Researcher: The binder covers a stretch of strands, an adjoining helix and nearby loops on aspartate dehydrogenase from Eubacteriales.

The target sequence is: MAIFCRHPKSVIVAKSNVIQFDQSGFPMRLETMECLICGKRYYAWNYIKKSELDELSTGKSVLCKWENVE

The starting minibinder, 90 residues long, is: SRDAYLALLRELERRYAGFPKVRDKVRILIRGVENGKDDPQEILGGLPRIEPSSPEEARRRLAAALNDPDYDAWNVALDRVKEAWAAMLQ

A model of the two together, with the target as the first chain:
């Protein structure tokens, strides 16, 4: 049994409005993750699904900086 | 196994050779795994990011990504990477 959890089963528990782009121009969002195995919460920069991108590109709530990510 | 994970990543590199932005990211993943990492979220999340200077710039960049066929391909490729990583950890 491993003494560290590698978080192979994690879910998103919060999505921030903070968006940055990788060097290729692909959008990423800072999200709070929770591992379903060990319960640890951690922050991750995740790529945004194309299906969500339509809503974000027309939305008014996009933030350019870190705010209220807890 | 790690070897099976690397083999999948190398297959994706070949499969997405026609999508340079995807191929380049898969190459980054391969190098990360060869250097002892494996979690794609950790590897990719550690790369430099561009912070937009205004909400208008952010929306412009989002629209550009929406119209980029490499981004469509990346969404598919990344899902496969995550599946392979999860399988390796089982």
């Amino acid at each position: 049994m491993a003494i560290f959890c590698r978080h192979p089963k994690s879910v998103i528990v919060a999505k921030s409005n903070v968006i940055q782009f990788d060097q290729s121009g692909f959008p990423m969002r800072l999200e709070t993750m929770e591992c379903l195995i060990c319960g640890k919460r951690y922050y991750a920069w995740n790529y945004i699904k194309k299906s969500e991108l339509d809503e974000l590109s027309t939305g008014k709530s996009v933030l350019c900086k870190w705010e209220n990510v807890e | 196994s790690r070897d099976a994970y690397l083999a999948l990543l190398r297959e994706l590199e070949r499969r997405y050779a026609g999508f340079p932005k995807v191929r380049d990211k898969v190459r980054i993943l391969i190098r990360g795994v060869e250097n002892g990492k494996d979690d794609p979220q950790e590897i990719l999340g550690g790369l430099p990011r561009i912070e937009p200077s205004s909400p208008e710039e952010a929306r412009r960049r989002l629209a550009a990504a929406l119209n980029d066929p490499d981004y469509d391909a990346w969404n598919v490729a990344l899902d496969r990477v995550k599946e392979a990583w999860a399988a390796m950890l089982q």

Modeller: Every structure and outcome here is a model's prediction, untested by experiment. Each round swaps binder residues in the running best and is compared with it.

Researcher: What does Q41->D + W85->R do?

Modeller: Predicted binding stays about the same. On helix 3, Q41 touches the target's A44 and hydrogen-bonds to N46, which aspartate only grazes. On helix 5, position 85 trades contact with target P8 for a hydrogen bond to the R6 backbone. Neither swap is kept.

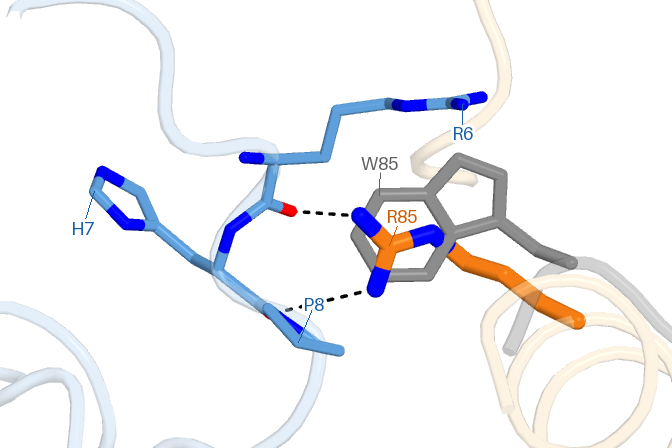
W85->R beside target R6, H7 and P8, with the old side chain gray, the new one orange and target residues blue. Only one of the repeated predictions is pictured each time, with dashes for its possible hydrogen bonds; some don't hold up in repeat predictions, and the text doesn't count them.

Researcher: And K25->R + R49->P?

Modeller: The design is predicted to bind about as tightly, so the start stands. On helix 2, arginine preserves the salt bridge to target D22 and the hydrogen bond to S24. Proline in the loop still touches target Q20 but loses the hydrogen bond there, along with F21, M28 and W45, suggesting those contacts are dispensable.

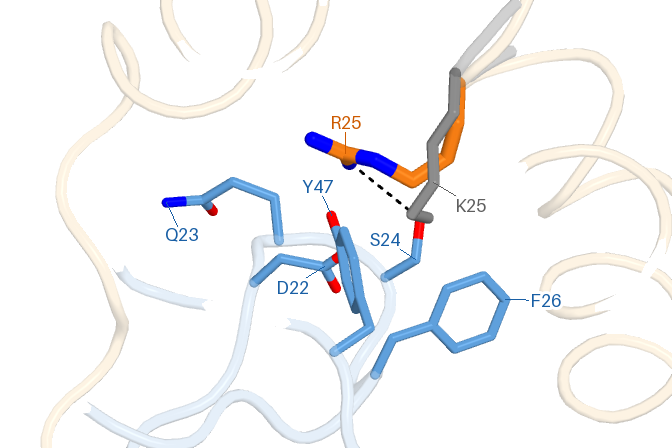
K25->R near target D22, S24, F26 and Y47.

Researcher: What about K25->T + L66->W?

Modeller: Expected affinity hardly moves, and both are dropped. Short, neutral threonine gives up the salt bridge to target D22. On helix 4, tryptophan covers target K50, L53 and D54 as leucine does, with an added backbone hydrogen bond to K50.

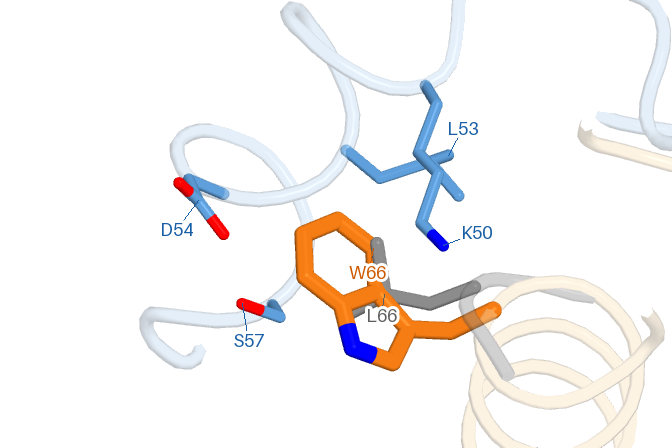
L66->W beside target K50, L53, D54 and S57.

Researcher: How does P55->Y + Y71->F fare?

Modeller: It ties in predicted binding and is set aside. Tyrosine on helix 4 reaches target W66. On helix 5, phenylalanine lacks the hydroxyl that bonds to the target's I48 backbone but still lies against F26, P27, K50 and L53, so the ring may be what matters.

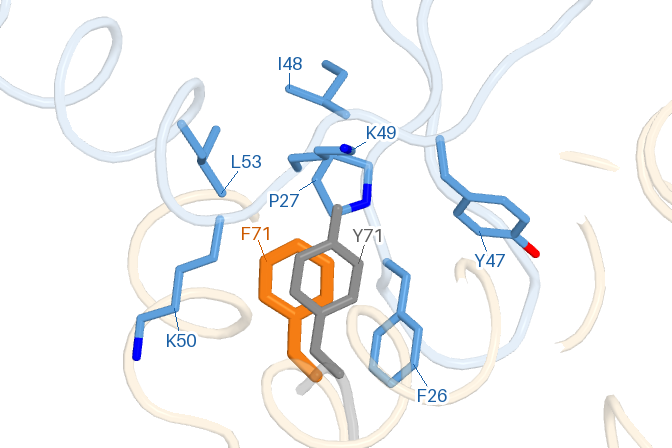
Y71->F among target F26, P27, I48, K50 and L53.

Researcher: And S54->D + D79->E?

Modeller: No real change in affinity is predicted, so neither stays. Loop position 54 loses a faint contact with target C64. On helix 5, the longer glutamate loses the salt bridge to target K49 despite keeping the charge.

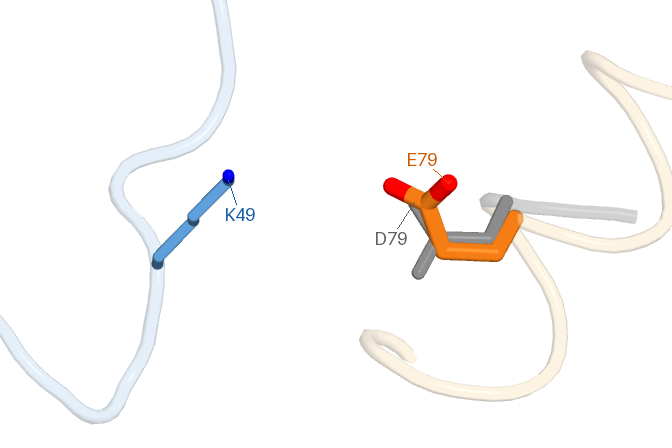
D79->E near target K49.

Researcher: What comes of R49->Y + W74->L?

Modeller: That design is predicted to bind more weakly and is discarded. Of the loop arginine's partners, tyrosine retains only target Q20. On helix 5, leucine still meets target F26 and Y47, but offers these rings less surface than tryptophan. Since proline at 49 is tolerated, I suspect position 74, though the pair doesn't isolate it.

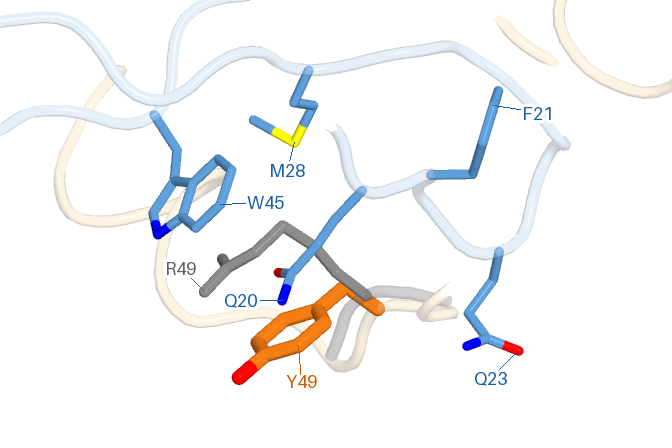
R49->Y beside target Q20, F21, M28 and W45.

Researcher: What about D68->S + N75->Q?

Modeller: It is predicted to bind more tightly and becomes the running best. Loop position 68 shifts from brushing target F26 to brushing K50. On helix 5, glutamine keeps the hydrogen bond to the target's K50 backbone and also rests against that residue. Its extra reach may help, but contacts shift elsewhere too, and neither swap earns sole credit.

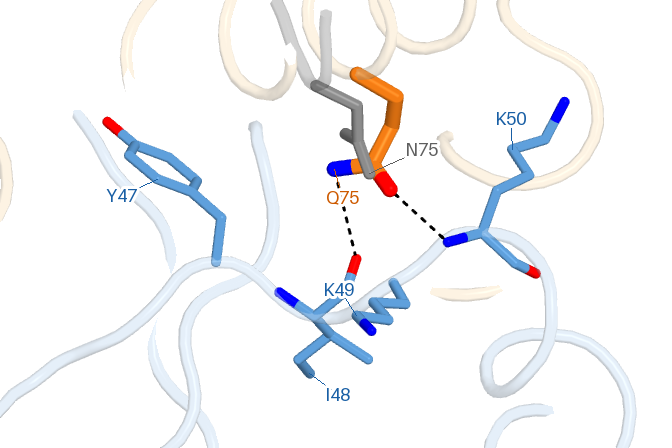
N75->Q beside target Y47, I48, K49 and K50.

Researcher: And G36->N + L78->F?

Modeller: Modelled binding is level with the running best, so both are left behind. Loop position 36 loses a marginal contact with target R6. On helix 5, phenylalanine leans on target Y47 as leucine does, finding no new partner.

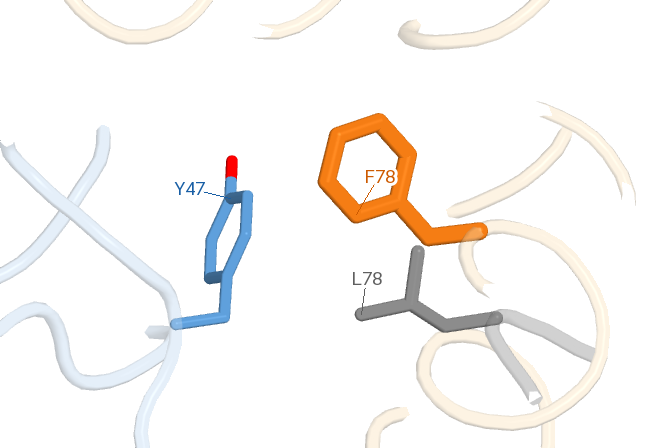
L78->F beside target Y47.

Researcher: How does A58->R + W85->R do?

Modeller: Tighter binding is predicted, and both join the running best. On helix 4, alanine scarcely reaches the target, whereas arginine lies along target I19 and hydrogen-bonds to the N17 backbone. Arginine at 85 exchanges target P8 for the backbones of R6 and H7. Long hydrogen-bond donors plausibly suit these exposed backbone groups. The earlier tie involving W85->R points toward position 58, but that round also changes position 41, so the credit is uncertain.

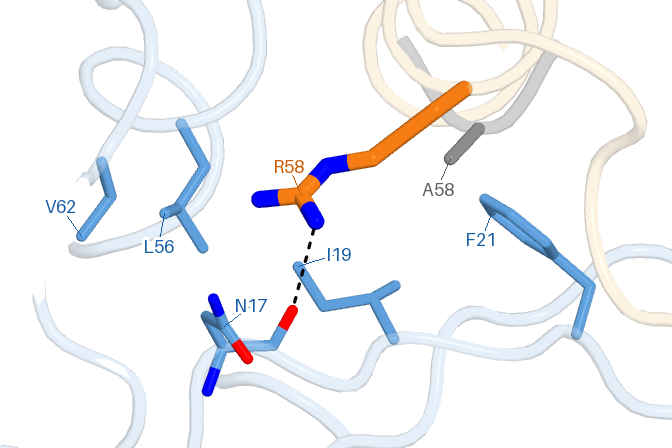
A58->R near target N17, I19, F21 and V62.

Researcher: What does E51->L + P52->I do?

Modeller: Predicted affinity holds steady, and neither is adopted. In this binder loop, leucine loses glutamate's contact with target Q20, while isoleucine takes over proline's nonpolar contact with F21.

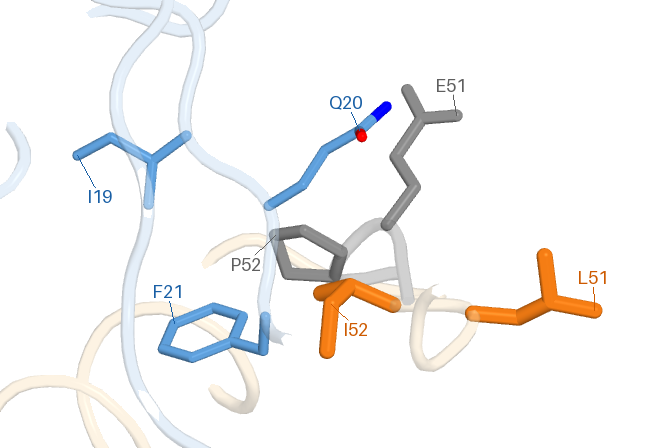
E51->L + P52->I beside target I19, Q20 and F21.

Researcher: And K25->I + D72->N?

Modeller: Binding is expected to be similar, so the running best stands. Isoleucine retains only target F26, losing D22, S24 and Y47. On helix 5, asparagine replaces the salt bridge to target K50 with a hydrogen bond. Neither charge pair seems essential, perhaps because water competes for such groups.

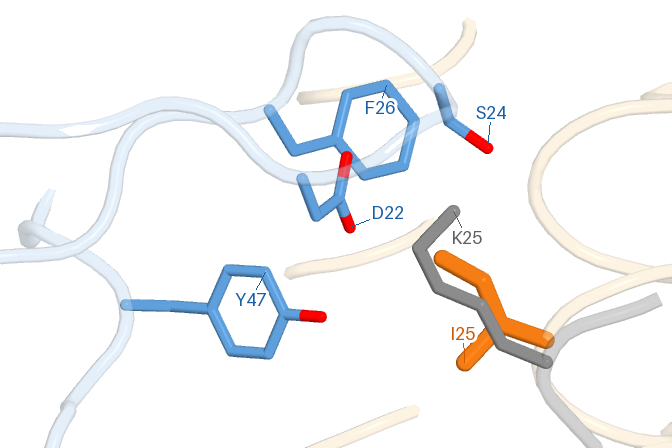
K25->I near target D22, S24, F26 and Y47.

Researcher: What about R61->Q + L89->K?

Modeller: The pair makes little difference to predicted binding and is dropped. Position 61 on helix 4 still touches target F21, and 89 on helix 5 still touches P8, probably because the new side chains also have nonpolar stems. Binder D38 and R85 lose their bonds to target R6.

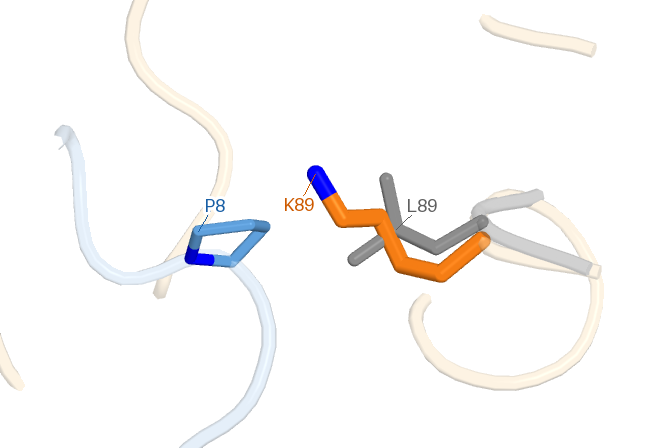
L89->K beside target P8, with the old binder overlaid on the new pose.

Researcher: How does P48->Y + L62->E fare?

Modeller: Weaker binding is predicted, so neither is kept. Tyrosine in the loop makes fuller contact with target Q23. On helix 4, L62 nestles among target I19, F21, P27, L56 and S57, while glutamate meets just F21 and L53. A charge in this largely hydrophobic patch is the likely problem. Binder R58 also loses its bond to target N17.

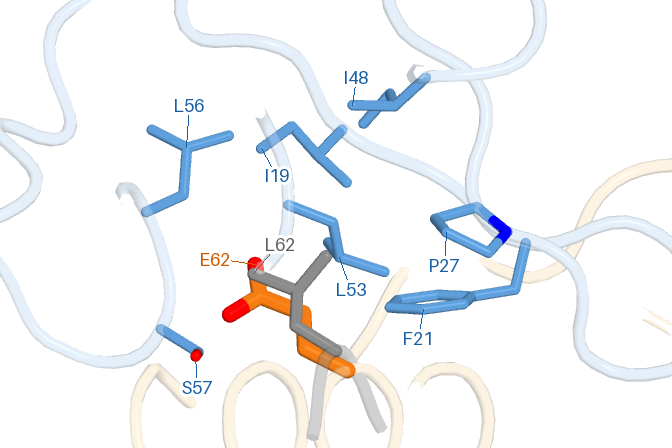
L62->E among target I19, F21, P27, L53 and L56.

Researcher: And W74->V + Q75->I?

Modeller: This variant is predicted to bind more weakly and is set aside. Small valine keeps target F26 but loses Y47. Isoleucine's side chain cannot make the hydrogen bonds that glutamine now forms with the target's I48 and K50 backbones. Either loss could matter, and binder L44 and R58 also lose contacts.

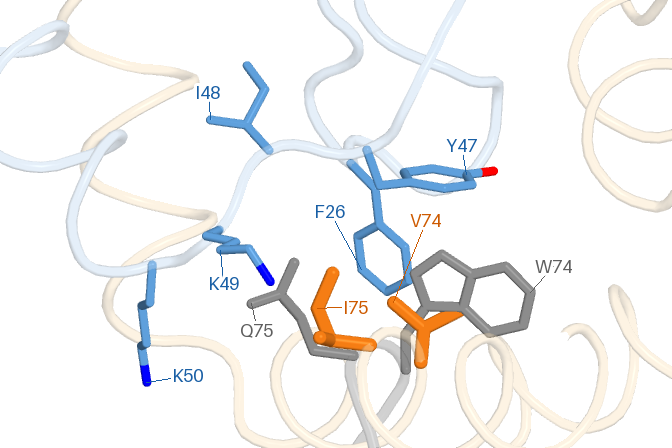
W74->V + Q75->I beside target F26, Y47, I48 and K50.

Researcher: What comes of Q41->M + D79->E?

Modeller: Computed affinity is essentially unchanged, and neither carries forward. Methionine trades contact with target A44 and the N46 hydrogen bond for packing against N46 and Y47. Glutamate again loses the salt bridge to target K49, with no evident penalty.

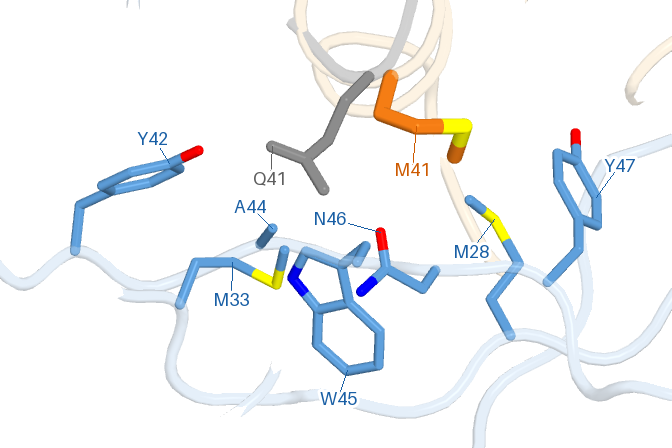
Q41->M near target A44, N46 and Y47.

Researcher: What about K25->R + Q75->E?

Modeller: The prediction is for comparable binding, leaving the running best in place. Arginine keeps the salt bridge to target D22 but not the S24 hydrogen bond. Glutamate loses the bond to target I48 yet retains the one to the K50 backbone, which may be enough. Binder R58's bond to target N17 disappears here too, so that loss alone need not weaken predicted binding.

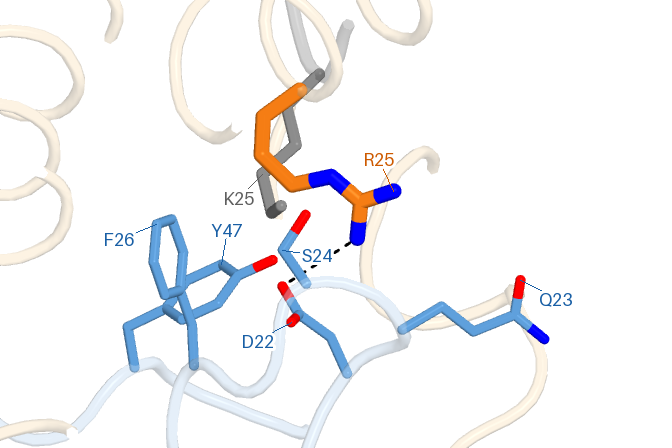
K25->R beside target D22, S24, F26 and Y47.

Researcher: And L62->F + L89->I?

Modeller: With these the design is predicted to bind more weakly, so both are dropped. Phenylalanine keeps all of leucine's partners and adds target L53, while isoleucine keeps target P8 and adds R6. Binder R58 again loses its bond to target N17. The contacts don't readily explain the result, though the rigid ring may fit the patch less comfortably.

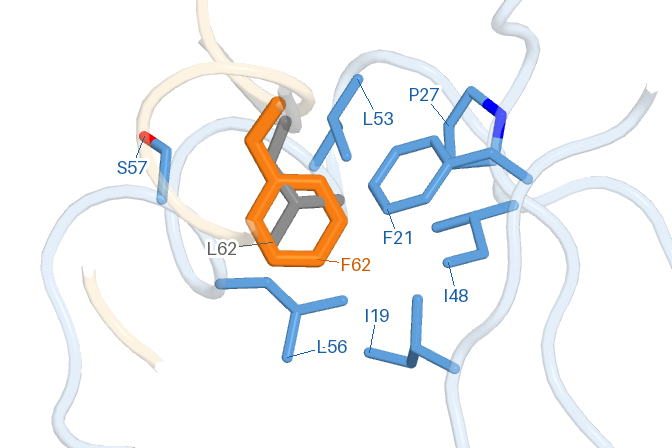
L62->F among target I19, F21, P27, L53 and L56.

Researcher: Which design is best overall?

Modeller: The one carrying A58->R + D68->S + N75->Q + W85->R, which is predicted to bind far more tightly than the start, with a confidently modelled interface.

Its sequence is: SRDAYLALLRELERRYAGFPKVRDKVRILIRGVENGKDDPQEILGGLPRIEPSSPEERRRRLAAALNSPDYDAWQVALDRVKEARAAMLQ

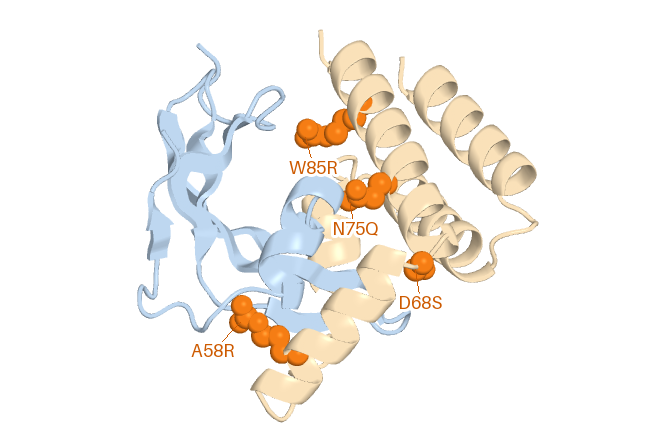
The final complex, with the target pale blue, the binder pale orange and side chains that differ from the start as orange spheres.

Researcher: So what does this target want from a binder?

Modeller: The predictions favor a hydrophobic core: leucine at binder position 62 against target I19, F21 and P27, an aromatic ring at 71 over target F26 and P27, and tryptophan at 74 across target F26 and Y47. Around it they favor long polar side chains that reach the target's backbone, namely glutamine at 75 and arginine at 58 and 85, with serine carried along at 68. Because the swaps come in pairs, these individual roles are inferences.

The salt bridges from binder positions 25, 72 and 79 look negotiable. What the predictions suggest avoiding is a negative charge or bulky ring at 62, a smaller aliphatic side chain at 74, and a side chain at 75 that cannot hydrogen-bond.